The target was a plastocyanin-like domain-containing protein from a Chloroflexota bacterium, possibly a single domain of it: MSLHDSDPVFPAWIDVGTGATVRWTNYGSAPQILRSGTPERPRPFFTAWIPPDASFSYTFTRTGTFEFFLQAHPEVQGKVTIR

The starting design was a 94-residue minibinder: QSLKPIYALIGKEFEEFDKVYHEAEEKLSVDELKKELQKFIDNIDFDAFKKAAPSETEAKMFFNMLKTQLKDRLKLIIEFAEEEEEEKKKKKNN

In silico complex, binder last:
Amino acid sequence: MSLHDSDPVFPAWIDVGTGATVRWTNYGSAPQILRSGTPERPRPFFTAWIPPDASFSYTFTRTGTFEFFLQAHPEVQGKVTIR
Amino acid sequence: QSLKPIYALIGKEFEEFDKVYHEAEEKLSVDELKKELQKFIDNIDFDAFKKAAPSETEAKMFFNMLKTQLKDRLKLIIEFAEEEEEEKKKKKNN
């Protein structure tokens, strides 16, 4: 999943199997804080500091749909569905 | 000077906080978990930030930002843990 400042995340929604590892890469110019949940209801499952050109990886072990957003750009949101 | 060292230090602190959280959450009560994570936040070493940052002004800014972010995350962790305990009580009582 590609992060680029205030641009929409790409892809914004993926559907993968249980035990999959999802990687976010920051292609933007500023460091980002990736948070689980939504801006209205943040969740504690992960919070990651991702500087420019760095990546964060998270392995999902439970089924469900897991939302995420960027702290500095809350309109930048996405989902990971684990089946 | 480069911002890469201070970015790396911030990343290390985020990672170490999560290690403490995930190792402790299976073993500790909610109150003990809160104390353990608060202890981590209180022990973050500002001198390391002074050494990693290009200036003391930037060291202070990033140090304060990190502490604020981890305090917010701690609040969410504890709220979530308390919600789970209350849900378990409802299921047992029903």

The site centred on the target's strand residues Phe46 to Trp49, flanked by loops bearing Pro42, Pro44, Phe45, Pro51 and Pro52. The binder met this surface with helices 1 and 4. Below, residues belong to the binder unless assigned to the target. All structures and outcomes were computed, and remain plausible but unverified predictions.

## Trial 1: F17R

Phe17, in helix 1, had no stable target contact. With F17R, the binder was predicted to bind more weakly than the starting design. Arg17 made no contact either, although Ile77 now met target Pro44. Losing an aromatic ring may have disturbed the binder's own packing.

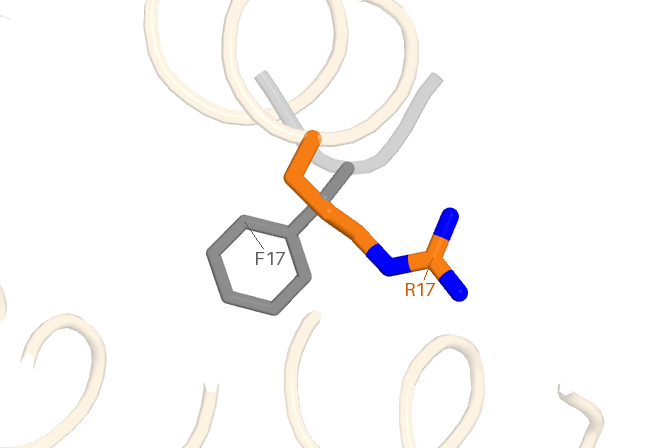
F17R, with the old side chain gray and the new one orange; target residues, blue in other close-ups, are too distant to appear. Dashes in these pictures mark polar contacts in a single prediction; the text follows the consensus of the predictions, so the two can differ.

## Trial 2: P5G/Y21F

In helix 1, Pro5 lay off the interface and Tyr21 grazed target Pro44. With P5G/Y21F in place, modelled binding was about the same. Neither new residue engaged the target, and neither was kept.

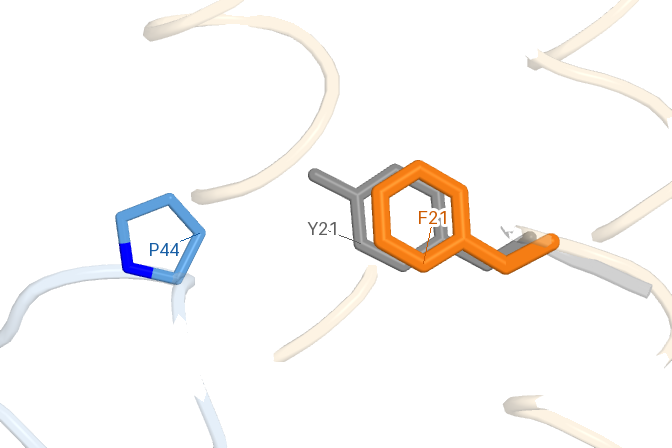
Y21F beside target Pro44.

## Trial 3: E26D

Glu26, also in helix 1, lacked a target partner. Introducing E26D brought no appreciable shift in predicted binding. The shorter acid also went unpaired, while Gln69 gained a hydrogen bond to target Gln71. The starting design remained the running best.

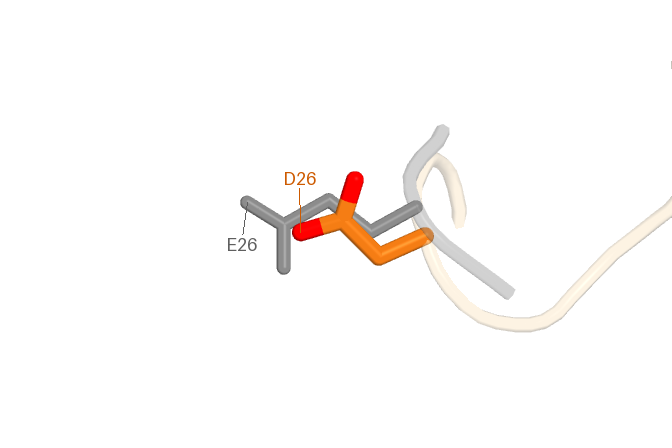
E26D, with no target residue near enough to draw.

## Trial 4: Y21F/I78V/F80Y

Tyr21 skimmed target Pro44; in helix 4, Ile78 made no contact and Phe80 rested on target Pro44 and Phe45. The Y21F/I78V/F80Y binder was predicted to bind about as strongly as the running best, and was set aside. Tyr80 preserved the ring's contacts. Glu83 gained a salt bridge to target Arg43, while Tyr7 lost target Pro52.

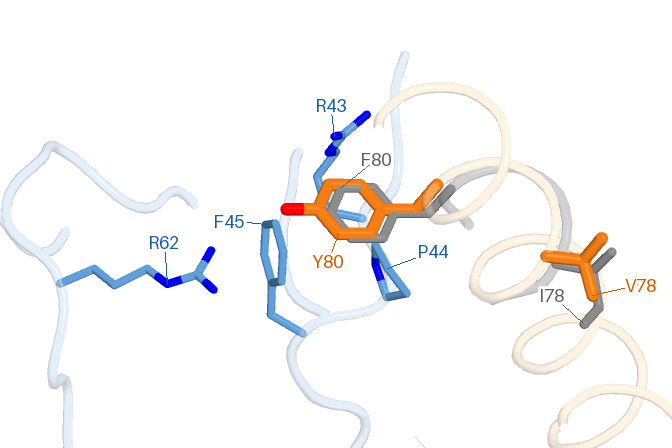
F80Y and I78V with target Arg43, Pro44, Phe45 and Arg62.

## Trial 5: F14A

Phe14, in helix 1, lay against target Thr47 and Trp49. With F14A in place, predicted binding was far worse, and the binder could not be reliably positioned. A methyl group probably could not replace the broad nonpolar surface that the ring offered the strand.

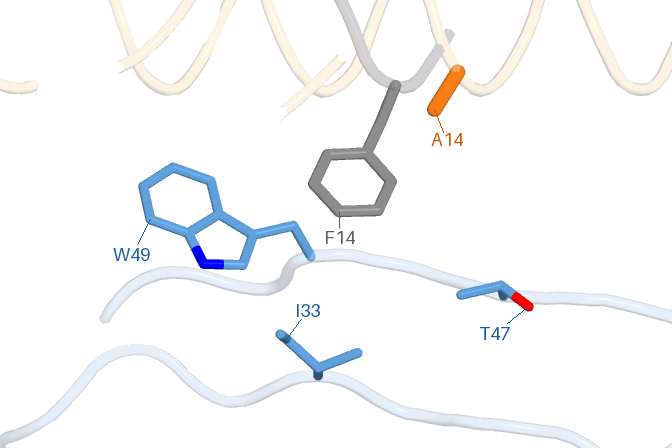
F14A with target Ile33, Thr47 and Trp49.

## Trial 6: H22D/E26D

Neither His22 nor Glu26 in helix 1 held a stable target contact. Introducing H22D/E26D improved predicted binding, giving a new running best. Neither aspartate engaged the target at this stage, so the contacts left the gain unexplained. Since E26D alone had been neutral, H22D or the combination was probably responsible.

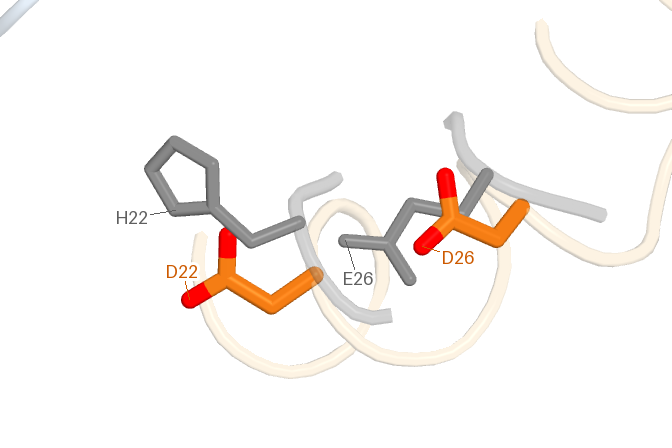
H22D/E26D, with no target residue near enough to draw.

## Trial 7: D18N/F80Y

Asp18, in helix 1, brushed target Thr47, and Phe80 covered target Pro44 and Phe45. The D18N/F80Y binder was predicted to bind more weakly than the running best. Asn18 remained marginal, Tyr80 added a hydrogen bond to target Arg62, and Tyr7 lost target Pro52. That loss may have contributed, but neither replacement was isolated.

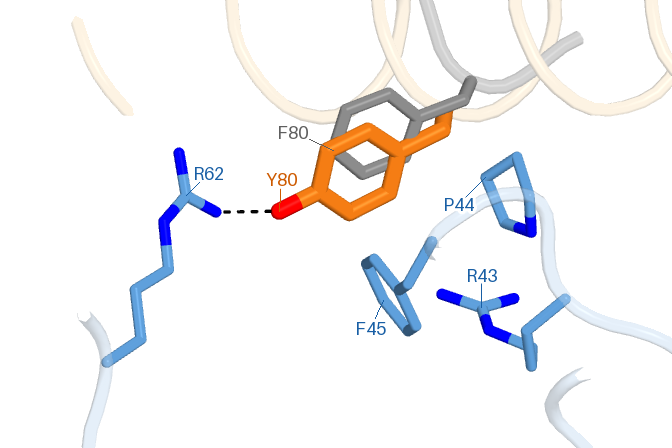
F80Y with target Arg43, Pro44, Phe45 and Arg62.

## Trial 8: D18Q

Asp18 still only grazed target Thr47. With D18Q in place, the binder was expected to bind better, and became the running best. Gln18 hydrogen-bonded to the backbone of target Phe45 and Thr47 and leaned on target Phe46; a longer, neutral amide probably suited these backbone groups better than a carboxylate. Phe14, Gln69 and Leu76 gained contacts with target Ala48, Gln71 and Arg43, respectively, although Asp72 lost its salt bridge to target Arg35.

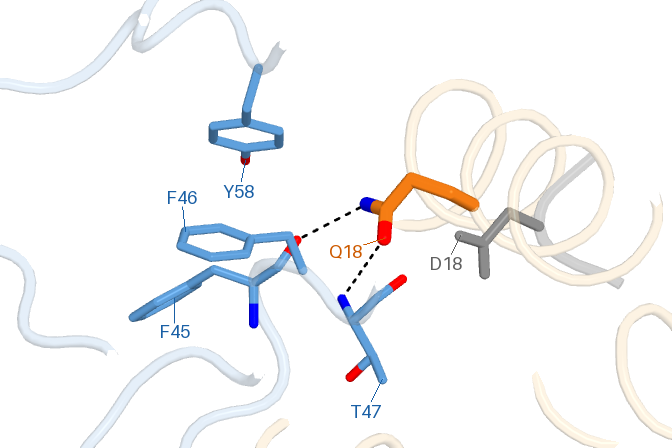
D18Q with target Phe45, Phe46, Thr47 and Tyr58.

## Trial 9: Y21F/K34E

Tyr21 lightly touched target Pro44 and Phe45, while Lys34 in helix 2 lay off the interface. Introducing Y21F/K34E caused a large decline in predicted binding. Neither new residue contacted the target, and Gln18 lost its hold on target Phe46 and the Thr47 backbone. Y21F had been tolerated in earlier combinations, suggesting that the charge reversal or the newer Gln18 setting mattered.

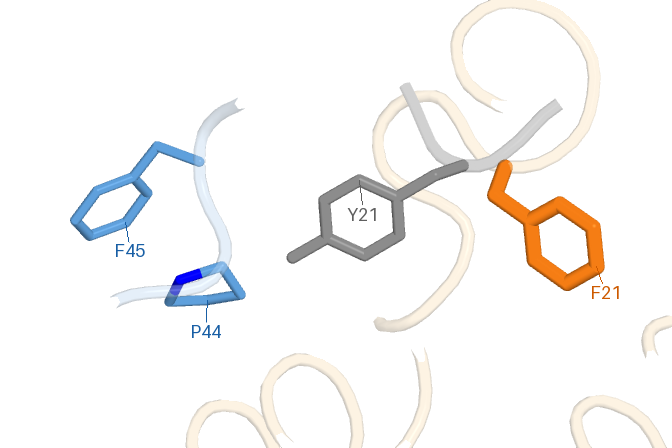
Y21F with target Pro44 and Phe45.

## Trial 10: G11A/F80Y

Gly11, in helix 1, scarcely reached target Trp49, and Phe80 lay across target Arg43, Pro44 and Phe45. The G11A/F80Y binder was predicted to bind more strongly than the running best, and replaced it. Ala11 met target Pro51, while Tyr80 kept the same partners. Alanine may have filled a small gap and steadied the helix, although it was not tested alone.

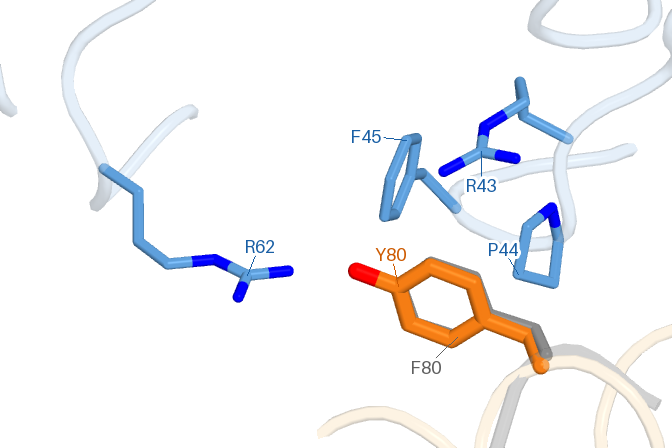
F80Y beside target Arg43, Pro44, Phe45 and Arg62.

## Trial 11: K50L

Lys50, in helix 3, had no target partner. With K50L in place, computed binding was essentially unchanged, and the replacement was dropped. Leu50 also lay outside the interface, which probably explained the indifference.

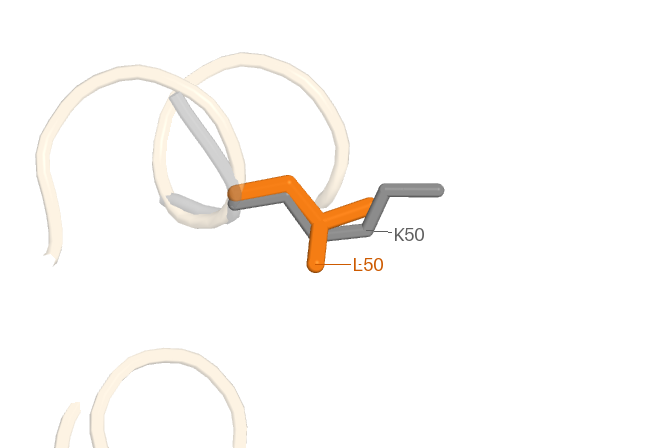
K50L, with no target residue near enough to draw.

## Trial 12: Q69N/R73Y

In helix 4, Gln69 touched target Ile33 and hydrogen-bonded to target Gln71. Arg73 bonded to the target's Pro44 backbone and lay along its Phe46 and Thr47. Introducing Q69N/R73Y lowered predicted binding. Asn69 kept its hydrogen bond but lost target Ile33. Tyr73 retained the arginine's partners, so any cost there may have come from altered charge or shape.

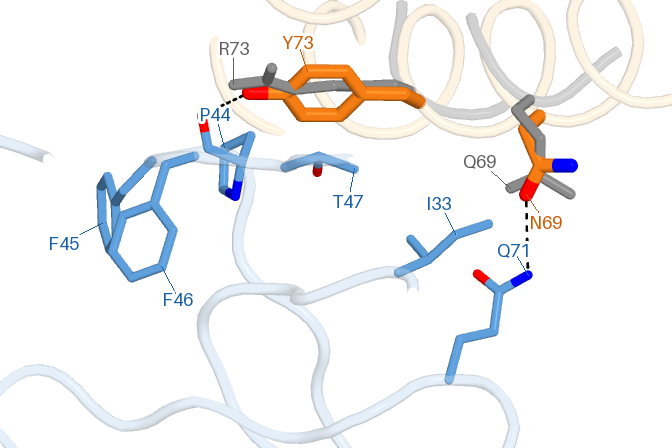
Q69N/R73Y with target Ile33, Pro44 to Thr47, and Gln71.

## Trial 13: Q18N/Q69N/I77A

Gln18 engaged target Phe45 to Thr47, Gln69 met target Ile33 and Gln71, and Ile77 in helix 4 rested on target Pro44. The Q18N/Q69N/I77A binder was predicted to bind more strongly, and all three replacements were carried forward.

Asn18 kept target Phe46 and the Thr47 backbone bond, Asn69 kept target Gln71, and Ala77 only grazed target Pro44. Ala11 shifted from target Pro51 to Trp49, Glu15 reached target Phe56, and Tyr21 settled on target Pro44, while Leu76 lost target Arg43. The smaller side chains may together have let helix 1 sit closer.

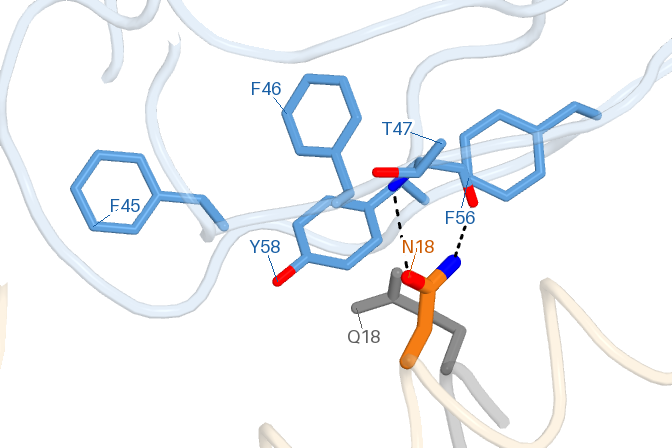
Q18N with target Phe45 to Thr47, Phe56 and Tyr58.

## Trial 14: Y7D/Y21F/R73H

Tyr7, in helix 1, nestled among target Pro31, Trp49, Pro51 and Pro52. Tyr21 met target Pro44, and Arg73 spanned target Pro44 to Thr47. With Y7D/Y21F/R73H in place, modelled binding was far worse. Asp7 retained only target Trp49 and Pro51, and His73 lost target Phe46 and the Phe45 backbone bond, while Phe21 touched target Pro44 and Phe45. Asp26 also lost a salt bridge to target Arg62. An acid probably suited the proline-rich patch poorly, but the three effects could not be separated.

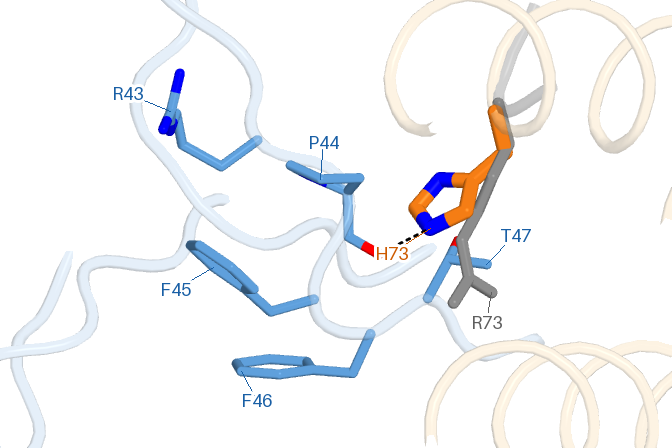
R73H with target Arg43 to Thr47.

## Trial 15: Y21F/R73Y

Tyr21 rested on target Pro44, while Arg73 bonded to the backbone of target Pro44 and Phe45. Introducing Y21F/R73Y brought a steep decline in predicted binding. Phe21 kept its contact, but Tyr73 lost the bond to target Phe45. Ala11, Asn18 and Asp22 lost interactions with target Trp49, Phe46 and Tyr58, respectively. Tyrosine probably could not match arginine's multiple hydrogen-bond donors, though removing the Tyr21 hydroxyl may also have mattered.

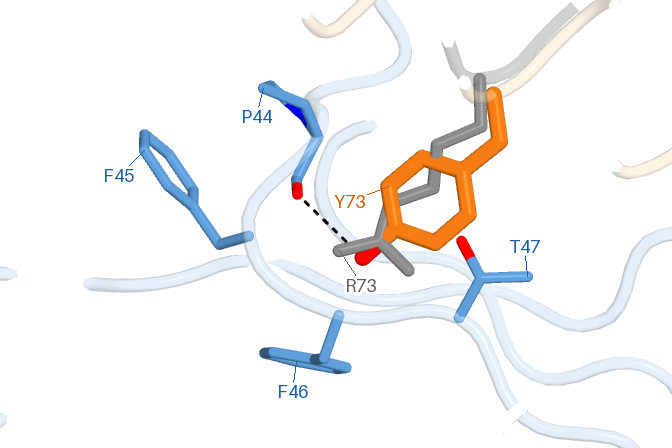
R73Y with target Pro44 to Thr47.

## Trial 16: K39D/M61F

Lys39 in helix 2 and Met61 in helix 4 had no stable target contacts. The K39D/M61F binder was predicted to bind about as strongly as the running best, and was not kept. Arg73 added packing against target Pro44, but both new residues stayed off the interface, consistent with the neutral result.

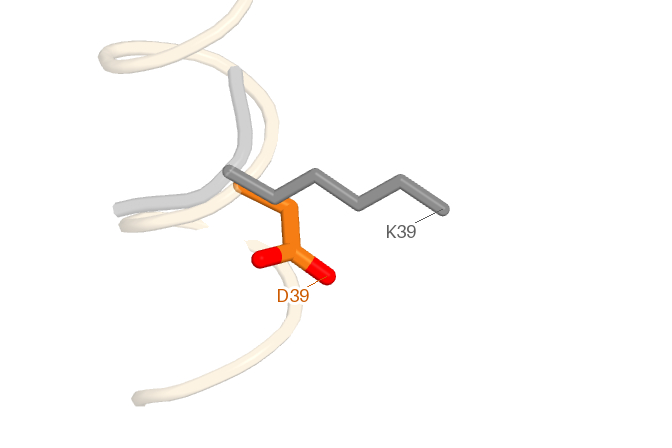
K39D, with no target residue near enough to draw.

## What the predictions favored

The best design came from trial 13 and was predicted to bind far better than the start. It carried G11A/D18N/H22D/E26D/Q69N/I77A/F80Y: QSLKPIYALIAKEFEEFNKVYDEAEDKLSVDELKKELQKFIDNIDFDAFKKAAPSETEAKMFFNMLKTNLKDRLKLAIEYAEEEEEEKKKKKNN

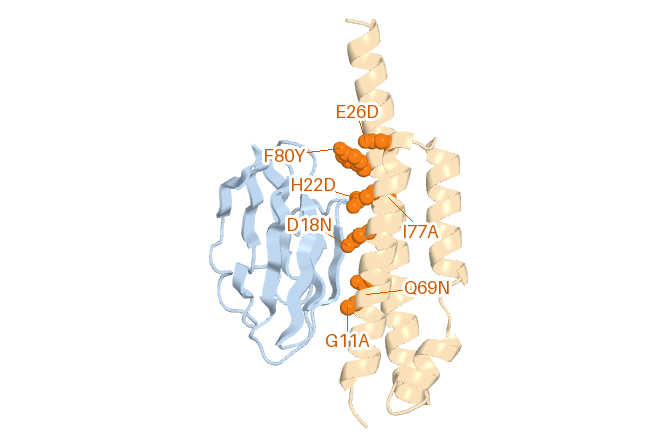
The final complex, with the target pale blue, the binder pale orange and the side chains that differ from the start as orange spheres.

The predictions favored a nonpolar cluster around target Trp49, with aromatic rings at 7 and 14, a small residue at 11, and support from Ile10, Phe62 and Met65. Along the target backbone from Pro44 to Thr47, they favored arginine at 73 and a neutral amide at 18: glutamine helped alone, whereas asparagine succeeded only alongside smaller residues at 69 and 77. Tyr21, Leu76 and an aromatic ring at 80 covered the target's Pro44 loop.

Acids suited the rim. In the final model, Asp22 bonded to target Tyr58, Glu25 and Asp26 paired with target Arg62, Asp72 with target Arg35, and Glu83 with target Arg41 and Arg43, although these contacts were not tested individually. The predictions argued against truncating Phe14 or placing arginine at 17 and, on the less direct evidence of combined replacements, against an acid at 7, a ring at 73, or removing the Tyr21 hydroxyl once position 18 held an amide.